# A helical minibinder against an actinomycete GIY-YIG nuclease

The binder covers a mixed surface on a GIY-YIG nuclease family protein from Actinomycetes. At its center is a short target helix bearing both hydrophobic and acidic side chains, bordered by strands and by loops that supply further charges and a tryptophan. The binder, a 90-residue miniprotein, lays two helices across this site. All structures and changes in binding described here come from computation, with no laboratory measurement.

Target sequence: MTATLPTGPILTVGRLGSLPGAAGRYFHQSLFEAIPWSRRWIFDDADIVTAIYLISDSQDRLRWLGQVNRNDGLPGRLAQHHTSPTKRAVFAKIRILHLADWTPPEAIDTIEGRCADLLQIRQSMRPRVWPSASAWPELVV

Starting binder sequence: MSIEEIERMFRRSVRRLRRLIRRVEDADDEELELAYRFMVSLAQVFLNDFARFAAEFSDNPEVQRLLRRFFGEAIEKVREFLRRYRRRRR

In silico complex, binder last:
Amino acid sequence: MTATLPTGPILTVGRLGSLPGAAGRYFHQSLFEAIPWSRRWIFDDADIVTAIYLISDSQDRLRWLGQVNRNDGLPGRLAQHHTSPTKRAVFAKIRILHLADWTPPEAIDTIEGRCADLLQIRQSMRPRVWPSASAWPELVV
Amino acid sequence: MSIEEIERMFRRSVRRLRRLIRRVEDADDEELELAYRFMVSLAQVFLNDFARFAAEFSDNPEVQRLLRRFFGEAIEKVREFLRRYRRRRR
């Protein structure tokens, strides 16, 4: 039995532009010009250790929302995804919301949830329990 | 945050810049432009962290010495990257 990956919204400029606010004081940089999946090796050198990443298909539809923290590293997470034939079939582009290296892990979880809310996927893409926005008061507007 | 954690964070930030320098040597044109994008992005992250910690620890001479050291290192890496990048773009 082959599980299918859910398909999320198209990552328009407007949707992407809303995401830095989710990071609040932990925002460092957005890398929203898409990086082709075939060029993911660049992350071996960039050593991004705290981030929310978005993977889309070739039509810019969101296929995966994920995070990295100091324990996992982005290269390891992307390599793990690449072992899945289902993911290889659809993953085409990577975008990064780069967070401060000192971001607490619990804040990263909340930021991911806030991104999911802004992308309107909290209920619709593969079930992941994200904390509510209020779980980290420094992020509540 | 301990001074050891601060040092580790900035050492990582400088290491990121150093690693990108190596890409310039063997990159094709597309890879070279991607490396440039990341150099700019990661240098901005370094400066954001630098400014924050310089202000937050303004009264801590040990942290200030650390910051000055890493700033010097970061500048050297950016200059080296740009020198190699300009040579490749000629």
């Amino acid at each position: 039995m082959t599980a299918t990956l859910p398909t999320g919204p198209i990552l328009t400029v407007g949707r992407l532009g809303s995401l830095p606010g989710a990071a609040g004081r932990y925002f460092h940089q957005s890398l929203f010009e898409a990086i082709p999946w075939s060029r993911r090796w660049i992350f071996d050198d960039a050593d991004i250790v705290t981030a929310i990443y978005l993977i889309s298909d070739s039509q810019d539809r969101l296929r995966w929302l994920g995070q990295v923290n100091r324990n996992d590293g982005l290269p390891g997470r992307l390599a793990q995804h690449h072992t899945s034939p289902t993911k290889r079939a659809v993953f085409a582009k990577i975008r990064i919301l780069h967070l401060a290296d000192w971001t607490p892990p619990e804040a990263i979880d909340t930021i991911e949830g806030r991104c999911a809310d802004l992308l309107q996927i909290r209920q619709s893409m593969r079930p992941r329990v994200w904390p509510s926005a209020s779980a980290w008061p420094e992020l509540v507007v | 945050m301990s001074i050891e954690e601060i040092e580790r964070m900035f050492r990582r930030s400088v290491r990121r810049l150093r690693r990108l320098i190596r890409r310039v040597e063997d990159a094709d044109d597309e890879e070279l432009e991607l490396a440039y994008r990341f150099m700019v992005s990661l240098a901005q992250v370094f400066l954001n962290d630098f400014a924050r910690f310089a202000a937050e620890f303004s009264d801590n001479p040990e942290v200030q010495r650390l910051l000055r050291r890493f700033f010097g290192e970061a500048i050297e890496k950016v200059r080296e990257f740009l020198r190699r990048y300009r040579r490749r773009r000629r």

In the starting model, arginines on binder helix 1 face the target's D45, D47 and D101. Helix 2 runs from the target's R39, over a hydrophobic patch around I42, to H28 and W102. Each variant is made from the best design so far and compared with it.

## Around the target's W102

Per the model, M9Q probably impairs recognition of the target. The binder's M9, on helix 1, lies against the target's D101 and W102, whereas glutamine reaches only W102. A polar amide may be a poorer partner for the indole ring than a nonpolar side chain. Methionine stays.

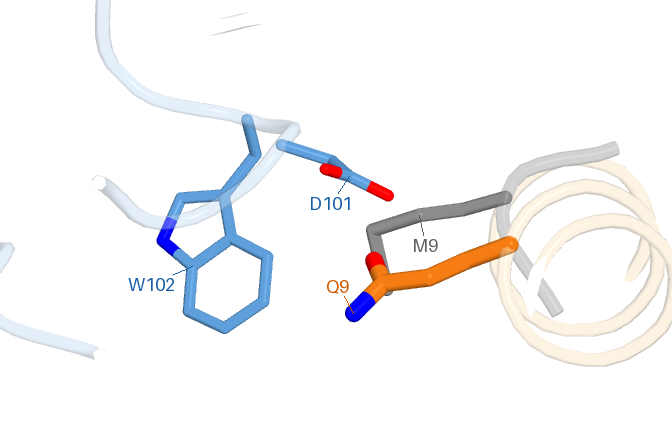
M9Q beside the target's D101 and W102, with the old side chain in gray, the new one in orange and target residues in blue. In every panel, a dashed line is a polar contact in that particular model; the description keeps to bonds found in a majority of the models.

In the R52Y variant, the predicted interaction with the target is strengthened. The arginine, on helix 2, rests on the target's W102 but also brings its positive charge close to the target's R25. Tyrosine keeps the tryptophan contact without that charge, and the binder's M1 now meets W102 too. Relief of charge repulsion is a plausible explanation, and Y52 is carried forward.

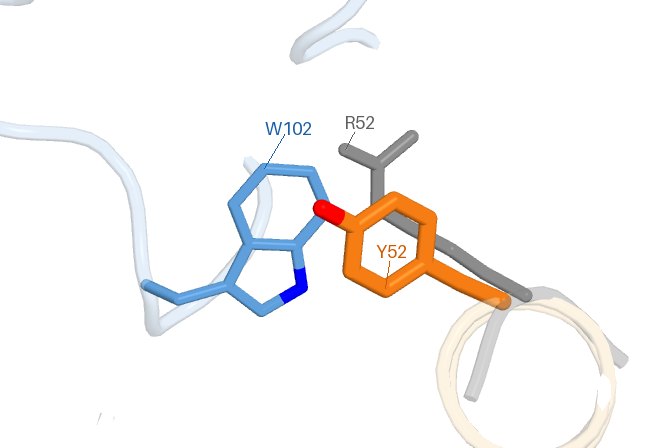
R52Y next to the target's W102.

## Along the target's short helix and R39

Predicted binding strength for the variant with R19Y and L42M seems lower than for the best design so far. On helix 1, R19 forms a hydrogen bond to the backbone of the target's D44 and lies against D45; tyrosine retains only the D45 contact. On helix 2, methionine at position 42 trades leucine's contact with the target's A46 for one with H98. Either change could be responsible, and neither is kept.

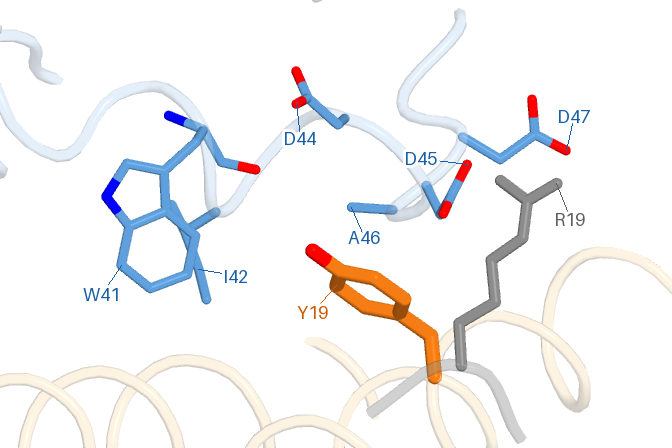
R19Y beside the target's W41 to D47 stretch, including D44 and D45.

Together, L20I and E31D are likely beneficial for binding the target. L20, on helix 1, only grazes the target's I42 and D45, while isoleucine settles against I42. On helix 2, the shorter D31 preserves both the salt bridge to the target's R39 and the contact with W41. The binder's R12 stops packing against the target's D47. Closer hydrophobic contact at position 20 could explain the gain, although the pair is not tested separately. Both are carried forward.

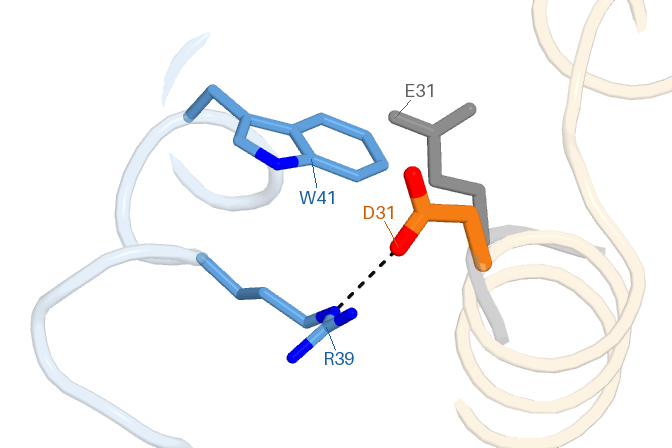
E31D with the target's R39 and W41.

The variant combining R16I and E30D shows greatly reduced binding in the prediction. R16, on helix 1, forms hydrogen bonds to the backbone of the target's A46 and D47 and a salt bridge to D101. Isoleucine still touches A46 and D47 but can make none of these polar links. The binder also loses its R15 salt bridge to D47, R19 bond to D44 and M9 contact with W102. Since D30, on helix 2, still pairs with the target's R39, suspicion falls mainly on the missing arginine. Both substitutions are dropped.

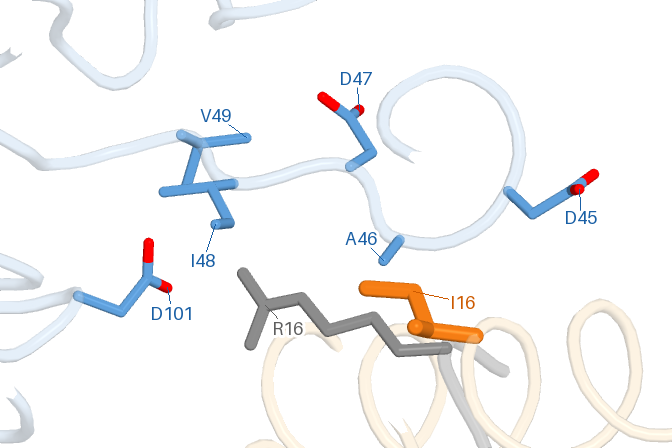
R16I among the target's D45 to V49 and D101.

Per the model, I20Y with E30D probably impairs recognition of the target severely. Tyrosine still meets the target's I42, but this time D30 has no stable partner, so the E30 salt bridge to R39 is gone. The binder's R19 and R37 lose their hydrogen bonds to the target backbone, and L34 moves from the target's W41 to I35. The bulky ring may be shifting the helices, though the shorter acid could also contribute. Neither is kept.

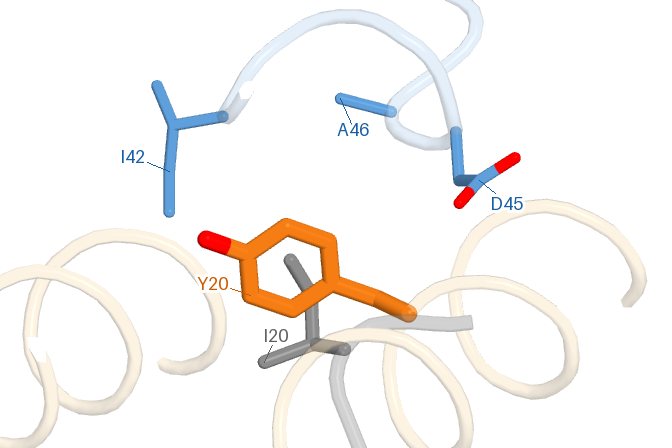
I20Y facing the target's I42, D45 and A46.

In the variant carrying I20N and N48T, the modelled interaction is much weakened. Polar asparagine at position 20 hardly reaches the target's I42. On helix 2, threonine touches the target's H28 but lacks the hydrogen bond that N48 makes to its backbone. The binder's R23 shifts toward the target's W41 and I42, while L34 leaves W41. Giving up both a hydrophobic contact and a hydrogen bond may account for the drop, and the pair is discarded.

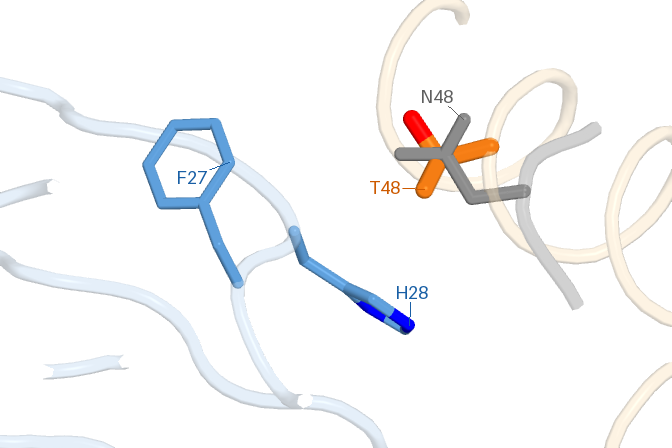
N48T beside the target's F27 and H28.

Computed binding strength for the I20V variant seems lower than for the best design so far. Valine is branched like isoleucine but one carbon shorter, and it loses the target's I42, merely brushing D45. This single substitution suggests that reaching I42 matters, so I20 stays.

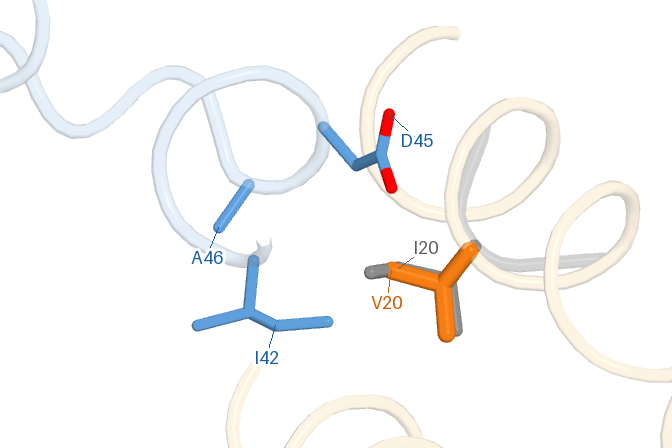
I20V near the target's I42, D45 and A46.

The combination of D31G and L42A is likely very detrimental to binding. Glycine gives up the salt bridge to the target's R39 and most of the W41 contact, and alanine no longer holds against A46. The binder's D28 picks up R39, but L34 loses the target's W41 and F38 loses L31. Trimming both side chains probably leaves helix 2 poorly supported, and glycine may also loosen the helix. Neither is retained.

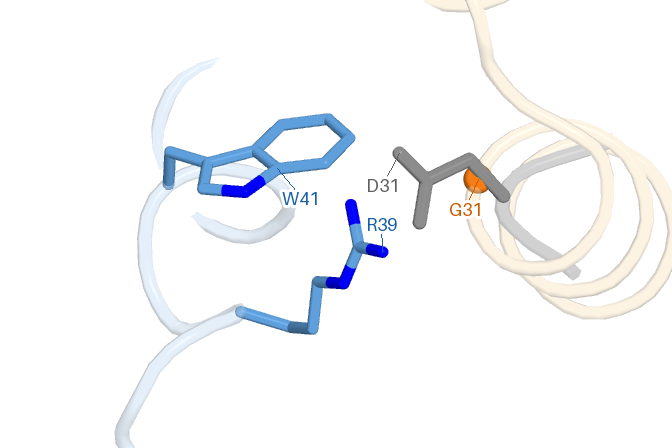
D31G with the target's R39 and W41.

## Across the site, from W102 to the strands

The variant with M9P and I20N shows sharply reduced predicted binding. Proline loses the target's W102 and scarcely meets D101, while asparagine again makes little contact with I42. The binder's L34 and F38 also lose the target's W41 and I35, respectively. Two hydrophobic contacts of helix 1 disappear at once, and proline, which lacks a backbone NH, may distort that helix. Both substitutions are dropped.

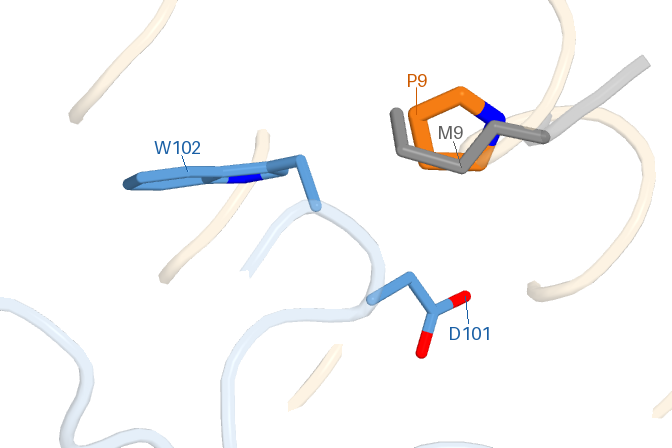
M9P beside the target's D101 and W102.

Per the model, R19F probably does serious harm to recognition of the target. Like tyrosine before it, phenylalanine lies against the target's D45 without bonding to the D44 backbone. The changes extend to helix 2, where L34, R37 and L42 lose links to the target's W41, E33 and A46, respectively. An uncharged ring seems ill suited to this acidic stretch, and R19 stays.

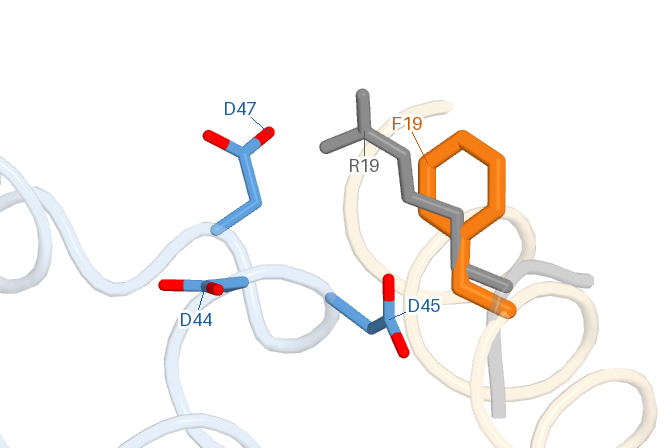
R19F by the target's D44, D45 and D47.

In the variant pairing S41P with F53H, the predicted interaction is greatly weakened. Beforehand, S41 lightly touches the target's Q29 and L31, and F53 rests on W102. The variant cannot be placed reliably on the target, so no new contacts can be read. Proline within helix 2 may disrupt it, and histidine offers W102 a more polar partner, but their effects cannot be separated. Neither is kept.

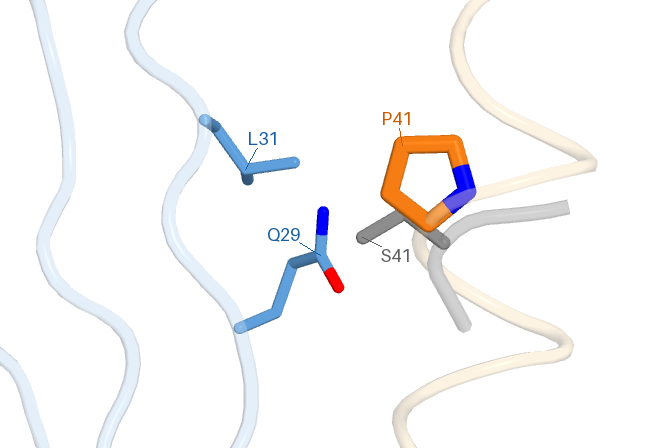
S41P near the target's Q29 and L31.

Predicted binding strength for the variant with M9I and S41H seems far higher than for the best design so far. Isoleucine keeps a nonpolar contact with the target's W102 while letting go of D101. Where serine made only glancing contact, histidine sits against the target's Q29, L31 and H98 and forms a hydrogen bond to H98. The binder's N48 also gains packing against the target's H28. Filling the space over the strands is an appealing explanation, but neither substitution is tested alone. Both are carried forward.

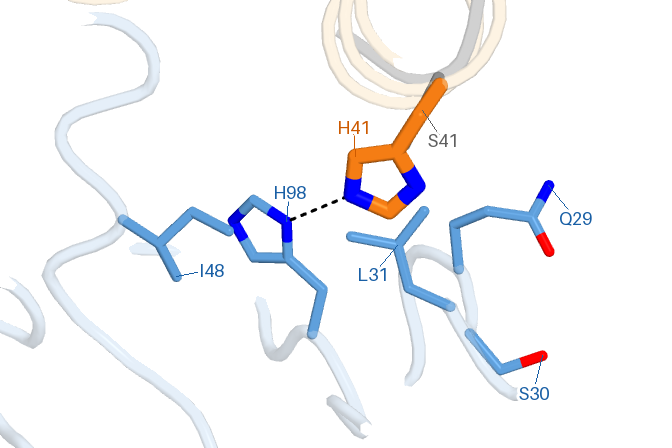
S41H among the target's Q29, S30, L31, I48 and H98.

## The target's acidic loop residues and two tryptophans

R16Y is likely highly detrimental to binding the target. Tyrosine still lies against the target's A46 and D47 and bonds to the D47 backbone, but the A46 hydrogen bond and D101 salt bridge vanish. The binder's R15 also loses its salt bridge to D47, as it does in the R16I variant. Both results suggest that this spot needs arginine's charge and multiple hydrogen bond donors. R16 stays.

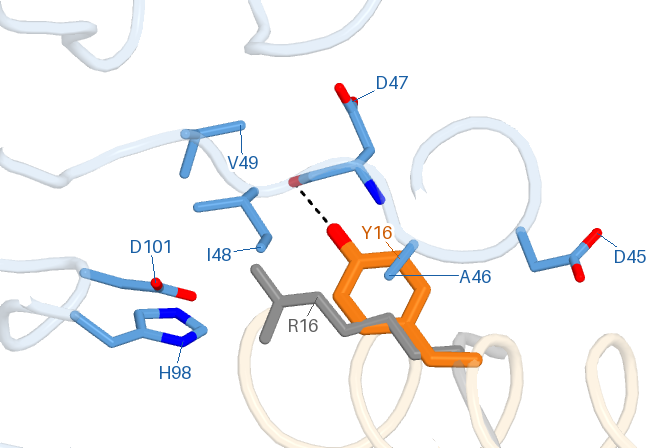
R16Y among the target's D45 to V49, H98 and D101.

The Y52I variant shows essentially unchanged binding in the model. Isoleucine meets the target's W102 just as tyrosine does. An aromatic ring thus appears unnecessary, which fits the idea that R52Y helps by removing a charge. With no clear gain, Y52 is retained.

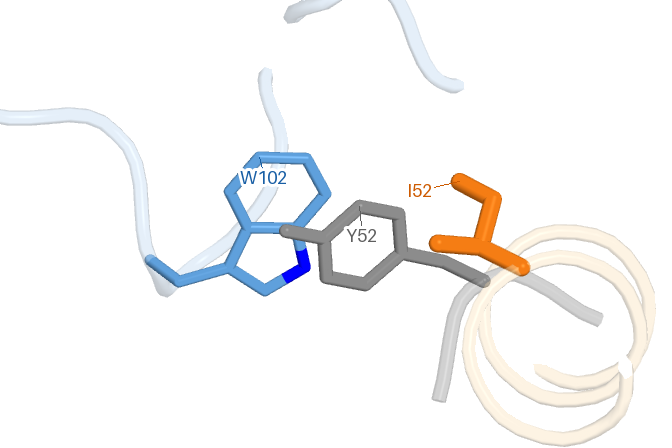
Y52I next to the target's W102.

Per the model, L34I probably impairs recognition of the target. Leucine, on helix 2, touches the target's R39, W41 and I42, while isoleucine misses W41. The two are equal in size, so branching closer to the backbone probably gives the poorer fit. L34 stays.

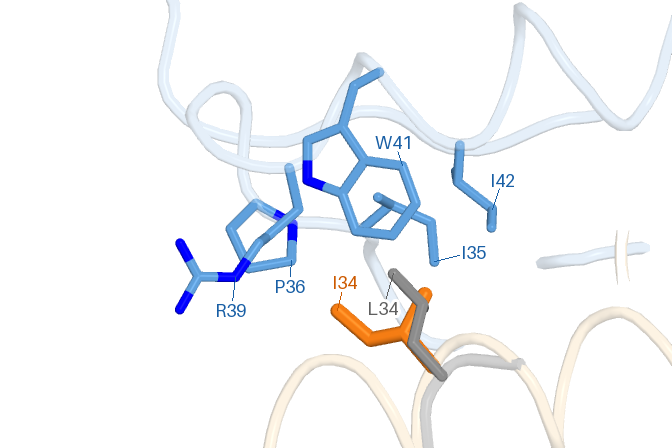
L34I with the target's I35, P36, R39, W41 and I42.

## What the predictions favor

The best design overall carries M9I, L20I, E31D, S41H and R52Y. It is predicted to bind far better than the starting design, and its interface is modelled with confidence.

Final binder sequence: MSIEEIERIFRRSVRRLRRIIRRVEDADDEDLELAYRFMVHLAQVFLNDFAYFAAEFSDNPEVQRLLRRFFGEAIEKVREFLRRYRRRRR

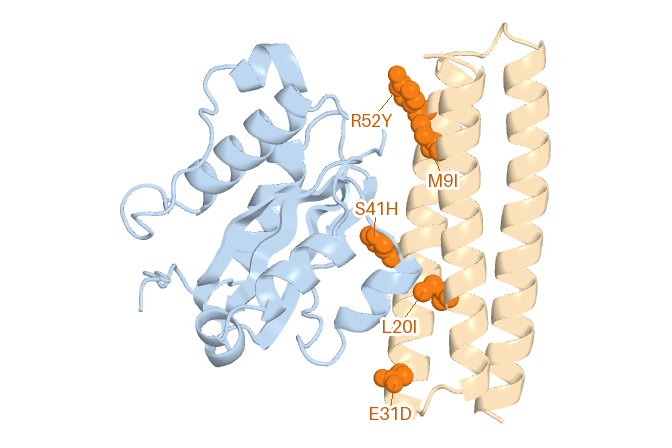
The final complex, with the target in pale blue, the binder in pale orange and side chains that differ from the start as orange spheres.

The predictions favor arginines on helix 1 opposite the target's D45, D47 and D101. Binder positions 16 and 19 have the clearest support, even though R19 no longer bonds to the D44 backbone in the final model. Acidic residues at positions 30 and 31 complement the target's R39.

The hydrophobic center is best served by isoleucine at binder position 20 and leucine at 34, with F38 and L42 alongside. Histidine at 41, tested together with I9, fits over the target's strands and bonds to H98. Around the target's W102, the model prefers uncharged, largely nonpolar side chains at binder positions 9, 52 and 53.

The predictions argue against a positive charge near the target's R25, aromatic replacements for R16 or R19, and shorter or polar residues at position 20. Variants that put proline or glycine into the contacting helices also fare badly, though each carries a second substitution.